# Side-chain swaps in a nanobody against a Capnocytophaga STAS/SEC14 domain-containing protein

Target, a STAS/SEC14 domain-containing protein from Capnocytophaga: MKETTEITLNKSQLPSWLATFSATQKPQHIIITLPEEEHWLKKDLKPLASFAKQYSQQQAKSVVVVQRALALEDFELSLHIAPTLQEAYDLIELDEIERDLWK

Starting nanobody, numbered sequentially along its chain: QVQLVESGGGLVQAGGSLRLSCAASGSIASSDAVGWYRQAPGKQRELVAAILSSGRIYYADSVKGRFTLSRDNAKNTVYLQMNSLKPEDTAVYYCNVRASGHYWGQGTQVTVSS

The two are predicted to dock like this:
Amino acid sequence: MKETTEITLNKSQLPSWLATFSATQKPQHIIITLPEEEHWLKKDLKPLASFAKQYSQQQAKSVVVVQRALALEDFELSLHIAPTLQEAYDLIELDEIERDLWK
Amino acid sequence: QVQLVESGGGLVQAGGSLRLSCAASGSIASSDAVGWYRQAPGKQRELVAAILSSGRIYYADSVKGRFTLSRDNAKNTVYLQMNSLKPEDTAVYYCNVRASGHYWGQGTQVTVSS
Repeated sequence: MKETTEITLNKSQLPSWLATFSATQKPQHIIITLPEEEHWLKKDLKPLASFAKQYSQQQAKSVVVVQRALALEDFELSLHIAPTLQEAYDLIELDEIERDLWK
Repeated sequence: QVQLVESGGGLVQAGGSLRLSCAASGSIASSDAVGWYRQAPGKQRELVAAILSSGRIYYADSVKGRFTLSRDNAKNTVYLQMNSLKPEDTAVYYCNVRASGHYWGQGTQVTVSS
């Protein structure tokens, strides 16, 4: 909770959000809810997967997408996708456990 | 401050079972994540199983269906029941509690002979 930002972004909002994103002095984990009524393709998700990888490497924080339909698909992306908010928090906790193994 | 003591390790033949225990000296909150990790010679320590802060139990793919993680809050103890053991399970097993700090036990050796 205290180290996690929750935001909802639709397809038209996502590109500008990624382009204008600036990490704060105390970066947080990010949970992005994508609306269920929009159809999302792998090409729509690739920029977000790239962002998540860089964010993890540079800030040691996780990015998790919440979207029920997408969580059932295998896009072969290194992007965390969870069907519910609680499962997104569980994925973040698992990432933190993994990070702690490396000191 | 929490001190953790693992027990229950030993030598067992492949296909056998062992039950590991992790006794905590201090109180562990239900929201504190607890788990078991293992380290084989020459390898990095890896997560085996954990009870997450949500109460959800996670298992590594390599142990799903064979290992069962449980806790007894009255005894401040966490258990790992290991069934259908394989030589690849040979490692030192460590208990961990993630609270305000990170607390590790000394480890218990599990050796599975073929």

All structures and binding effects described here were computed, not measured.

## CDR3 and its partners near D100

The first variant combined A33R in the binder's CDR1 with R98S in CDR3. A33 had only grazed the target's E93, while R98 lay against E96 and I97 and formed a salt bridge with D100. All told, the variant was predicted to bind much more weakly than the starting design, which remained the incumbent. It had no reliable docked position. Serine has neither arginine's reach nor its charge, though crowding by the new R33 could also have contributed.

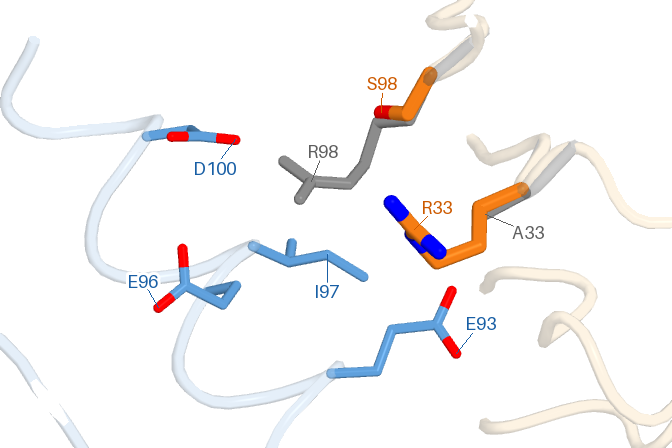
R98S and A33R overlaid on the earlier pose near the target's E93, E96, I97 and D100, with old side chains gray, new ones orange and target residues blue. Dashes in these pictures mark polar contacts in a single prediction; only those that persist from model to model count as bonds in the text.

Next came S54Y and R98Y, replacing the CDR2 serine that hydrogen-bonded to the target's D90 and the arginine that paired with D100. The computed call on binding was unfavorable, and the incumbent stayed. No trustworthy pose emerged. Tyrosine can donate a hydrogen bond, but its hydroxyl sits far beyond serine's and it lacks arginine's charge, so it was plausibly a poor substitute at either site.

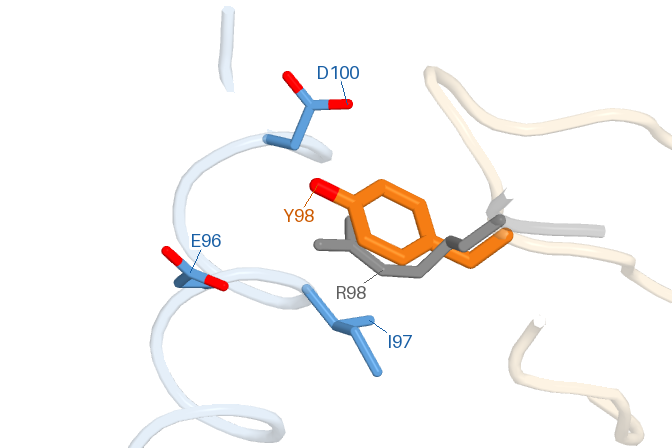
R98Y beside the target's E96, I97 and D100.

L52F and R98I changed that arginine together with the CDR2 leucine resting on the target's D90, E93 and L94. With these swaps, the binder was predicted to rank far below the incumbent. Its placement was uncertain. Isoleucine cannot form a salt bridge, and a rigid phenyl ring may not have fitted the space that leucine filled.

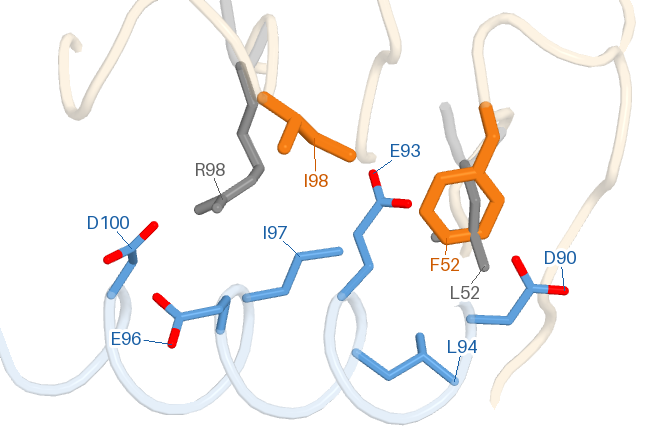
L52F and R98I overlaid on the earlier pose, with the target's D90, E93, L94, E96, I97 and D100.

S54N was paired with H102K, replacing a CDR3 histidine that packed against and hydrogen-bonded to the target's D100. S54 had supplied a hydrogen bond to D90. Given these swaps, the variant was expected to fall well short of the incumbent. Lysine near an aspartate looks attractive on paper, but no dependable complex was found, leaving no contacts to explain the loss.

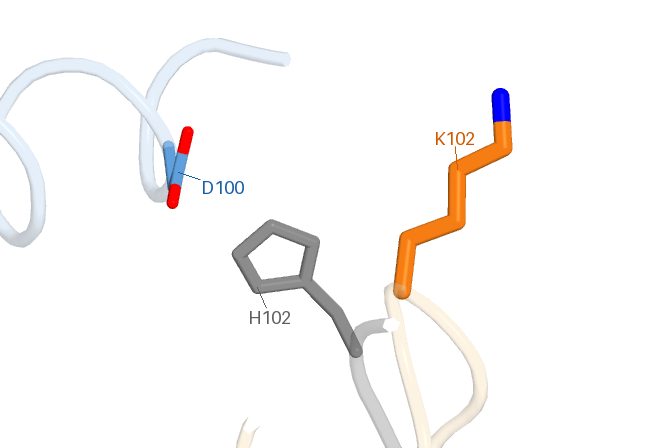
H102K overlaid on the earlier pose near the target's D100.

## CDR2 along D90 and L94

L52I and Y58H altered two CDR2 residues that both leaned on the target's L94, with L52 also touching D90 and E93. The predicted effect on affinity was strongly detrimental. The binder found no convincing position. Isoleucine branches closer to the backbone than leucine, and histidine is smaller and more polar than tyrosine, so either could have spoiled the cover over L94.

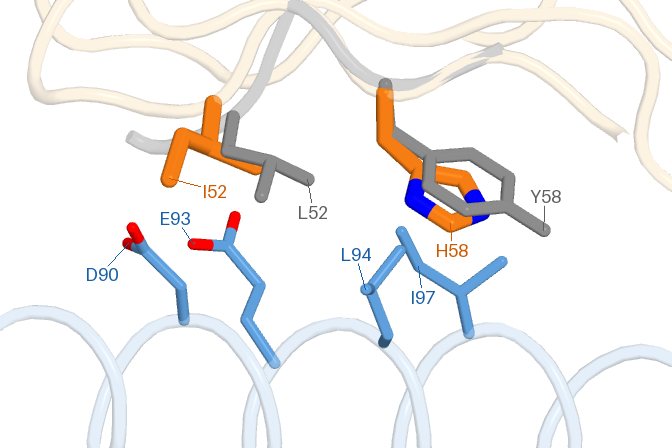
L52I and Y58H overlaid on the earlier pose, with the target's D90, E93, L94 and I97.

S54P and R98I replaced the binder's hydrogen-bonding serine at D90 and its salt-bridging arginine at D100. All told, the modelled binding was far weaker than the incumbent's. The pose was unresolved. Neither new side chain can donate a hydrogen bond, and proline also constrains the loop, so polar anchors at both ends of the site were probably lost.

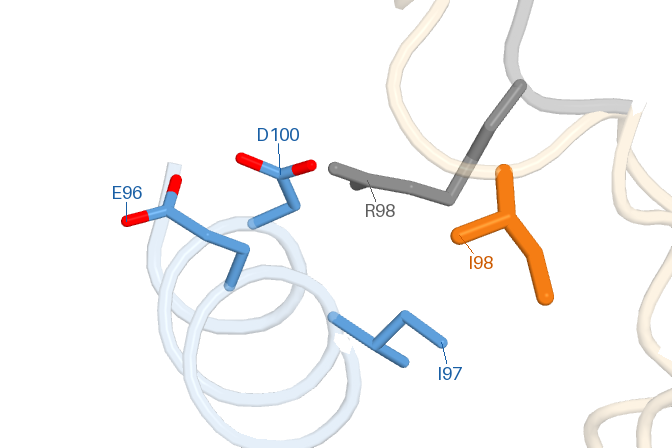
R98I overlaid on the earlier pose near the target's E96, I97 and D100.

S54Y was then tried with Y58V, at positions that had contacted the target's D90 and L94, respectively. The prediction for binding came out strongly unfavorable, with no credible docking. Valine may have been too short to reach L94, while tyrosine put a large ring where a small hydroxyl had met D90.

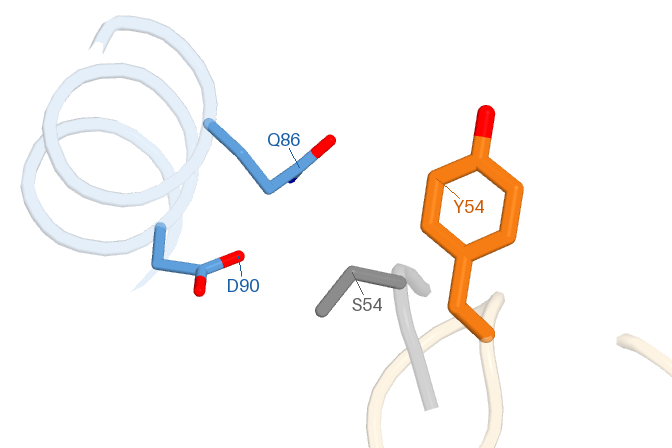
S54Y overlaid on the earlier pose near the target's Q86 and D90.

S54A and R98F removed the hydroxyl facing D90 and replaced the arginine spanning E96, I97 and D100. With this pair, the binder was predicted to rank below the incumbent. It docked in a shifted position, where A54 had no consistent partner and F98 lay against the target's E93, L94 and I97. The binder's L47 picked up L94, but L52 left E93 and L94, and S53 lost its backbone hydrogen bond to E93. The new packing apparently did not repay the lost polar contacts and disturbed CDR2.

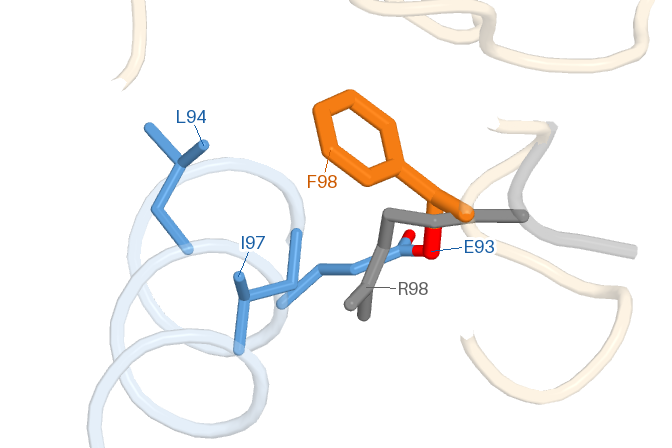
R98F with the target's E93, L94 and I97, the old binder overlaid on the new pose.

## The loops around E93 and D100

A33T and H102D changed the alanine just brushing the target's E93 and the histidine bonded to D100. Given these swaps, the variant was expected to bind far less well than the incumbent. Its pose could not be established. An aspartate facing D100 would bring like charges together, making H102D the more natural suspect, although this pair alone could not settle that.

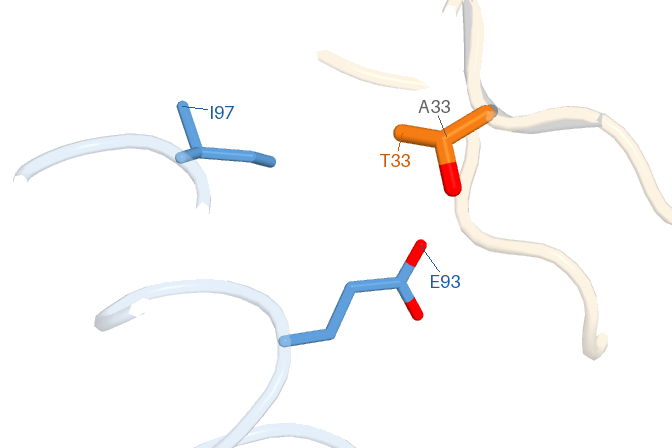
A33T overlaid on the earlier pose near the target's E93 and I97.

S54Y and H102K, each seen earlier with other partners, now jointly replaced the binder's hydrogen-bonding residues at D90 and D100. The computed effect on affinity was severely detrimental. Again there was no reliable pose. Both side chains are longer than those they replaced and may have overshot their aspartates.

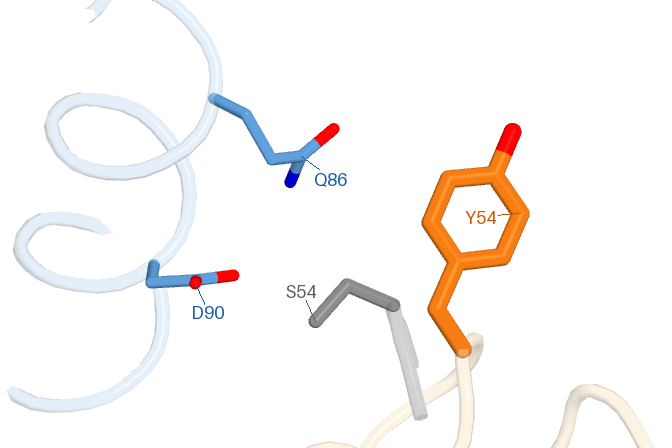
S54Y overlaid on the earlier pose, with the target's Q86 and D90.

L52I and S53D changed neighbors in CDR2. L52 had packed on D90, E93 and L94, and S53 had hydrogen-bonded to the target's E93 through both backbone and side chain. All told, the variant was predicted to bind much more weakly, and its docking was uncertain. Aspartate would replace a donor with a negative charge beside a glutamate, a likely penalty on top of any poor fit from isoleucine.

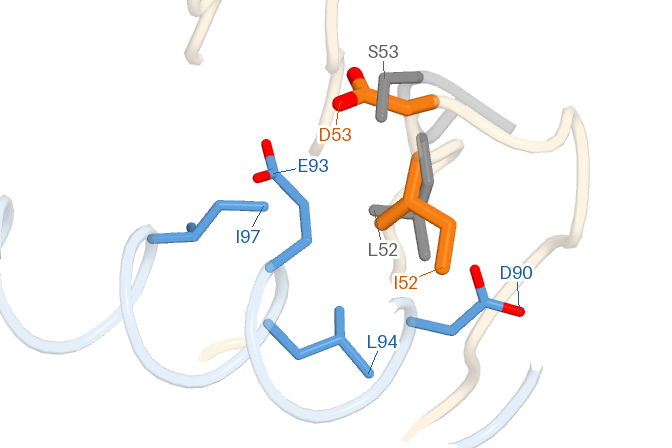
L52I and S53D with the target's D90, E93, L94 and I97.

A33T returned with G101E in CDR3. The alanine had scarcely reached E93, and the glycine had no persistent target contact. The predicted verdict on binding was favorable, and this variant became the incumbent. T33 hydrogen-bonded to the target's E93, while the binder's E101 made no lasting contact. Elsewhere, R56 gained packing on the target's E87 and R45 lost contact with L101. The threonine hydroxyl offered the simplest explanation, though an indirect effect of G101E could not be excluded. The result also strengthened the suspicion that H102D had caused the earlier loss.

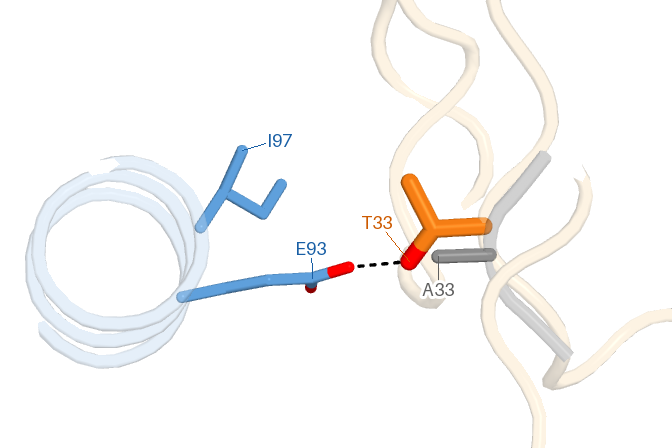
A33T beside the target's E93 and I97.

## The edge of CDR2 by E87 and D90

On this new background came R56K and Y58F. The binder's R56 had packed against E87 and formed salt bridges with E87 and D90, while Y58 rested on L94. With these swaps, the binder was predicted to rank above the incumbent, and both were carried forward. F58 kept the L94 contact, but K56 only skimmed the two acids. R45 regained the target's L101, and H102 lost its hydrogen bond to D100. Phenylalanine suits a leucine partner, yet the contacts did not readily explain a gain accompanied by lost salt bridges.

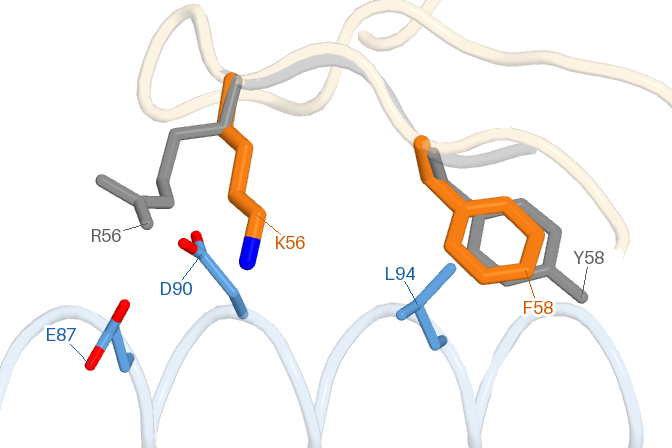
R56K and Y58F with the target's E87, D90 and L94.

K56N and H102N then replaced two residues in only marginal contact, the lysine with E87 and D90 and the histidine with D100. Given these swaps, the variant was expected to surpass the incumbent, and it took its place. N56 hydrogen-bonded to the target's D90, while N102 stayed at the fringe of D100. A short, neutral amide may have met D90 more consistently than a flexible lysine, although the two swaps were not separated.

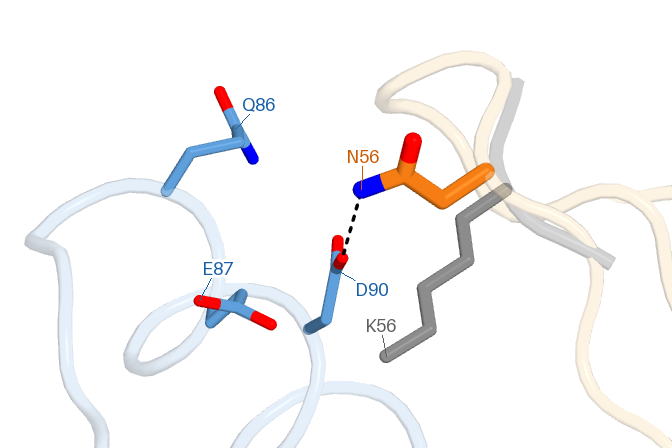
K56N near the target's Q86, E87 and D90.

## The helix face from Q86 to I97

T33R and L52I replaced the threonine bonded to the target's E93 and the leucine lying across D90, E93 and L94. The modelled effect on affinity was heavily detrimental, so the incumbent stood. No dependable pose was found. Both new residues had appeared in earlier losing pairs, suggesting that fit mattered more here than offering E93 a positive charge.

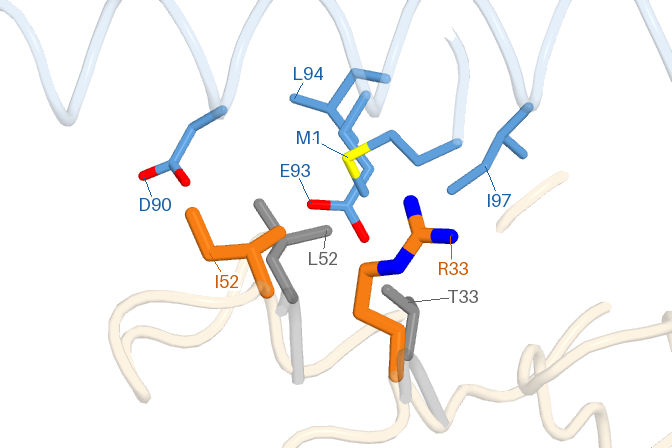
L52I and T33R overlaid on the earlier pose, with the target's M1, D90, E93, L94 and I97.

L52M and F58L changed both CDR2 residues covering the target's L94. All told, the predicted binding was much weaker than the incumbent's. M52 kept leucine's partners, but L58 left L94 and only grazed D90. The binder's L47 moved from I97 to L94, T33 picked up I97, and Y37 traded L101 for E98, while Q44 lost its hydrogen bond to the L101 backbone. Losing the ring at 58 may have let the interface slip, though methionine could have shared the blame.

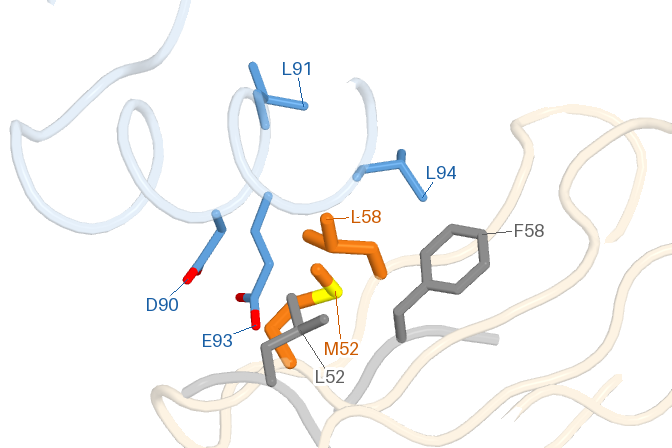
L52M and F58L with the target's D90, L91, E93 and L94.

S54Y and N56D replaced the CDR2 residues hydrogen-bonded to the target's D90, of which S54 also touched Q86. The computed call on binding was strongly unfavorable. Y54 packed on Q86 and Y89 without bonding to D90, and D56 hydrogen-bonded to Q86 while pressing its negative charge close to D90. Exchanging donors for repulsion at that aspartate probably outweighed the new contacts.

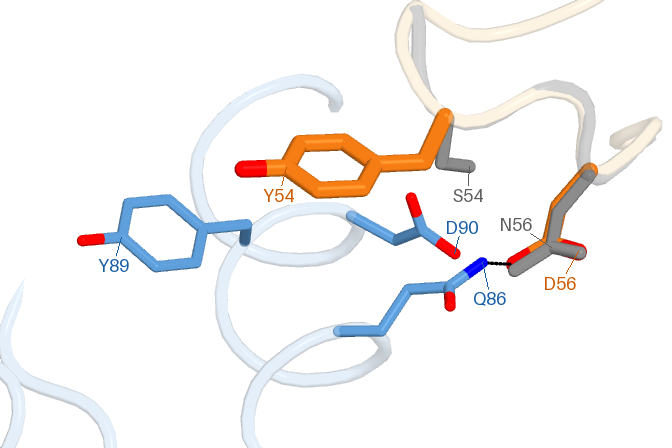
S54Y and N56D with the target's Q86, Y89 and D90.

T33K and F58W enlarged the residue bonded to the target's E93 and the ring resting on L94. With these swaps, the binder was predicted to rank far below the incumbent. K33 packed against E93 without a hydrogen bond or salt bridge, and W58 still touched L94. Farther away, Q44 lost its bond to the target's L101 backbone and R98 lost its packing on I97. The added bulk may have eased the binder off the helix.

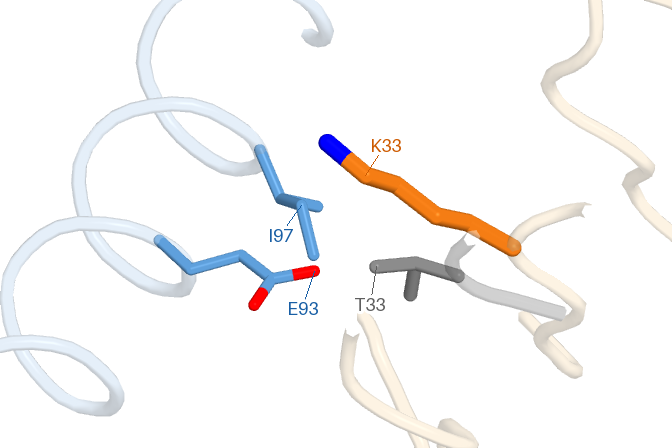
T33K near the target's E93 and I97.

## The interface as a whole

The best design was the incumbent established by K56N and H102N, differing from the start by A33T, R56N, Y58F, G101E and H102N. It was predicted to bind far better than the starting nanobody, with a confidently modelled interface.

Its sequence: QVQLVESGGGLVQAGGSLRLSCAASGSIASSDTVGWYRQAPGKQRELVAAILSSGNIFYADSVKGRFTLSRDNAKNTVYLQMNSLKPEDTAVYYCNVRASENYWGQGTQVTVSS

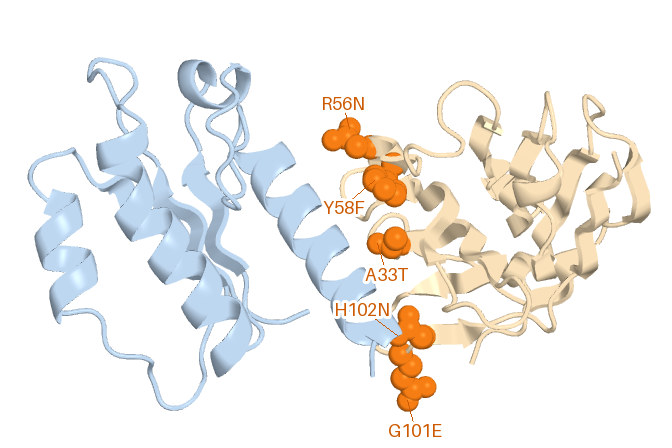
The whole final complex, with the target pale blue, the binder pale orange and side chains that differ from the start as orange spheres.

The target presented a helical surface where acidic residues flanked exposed hydrophobic ones. At its D90 and E93, the predictions favored compact, neutral hydrogen-bond donors: the binder's S54 and N56 for D90, and T33 and S53 for E93. At D100 they favored R98, whose long side chain also packed on I97. Every variant lacking that arginine was predicted to bind less well, though each carried a second swap.

Over the target's L94, the predictions favored leucine at binder position 52 and a medium-sized aromatic at 58, with phenylalanine in the best design and tyrosine also workable. The framework residues Y37, R45 and L47 covered the target's I97 and L101, and Q44 bonded to the L101 backbone, but none was varied. Binder positions 101 and 102 ended up peripheral.

The predictions argued against aspartate at binder positions 53, 56 and 102, next to the target's acids, and against long, positive side chains at 33 or 102. Replacements for L52 or S54 also fared poorly, as did valine, leucine, histidine or tryptophan at 58. Because all swaps came in pairs, these individual preferences remain inferences. Overall, the predictions favored short donors at D90 and E93, snug hydrophobic packing along the helix and a well-placed arginine at D100.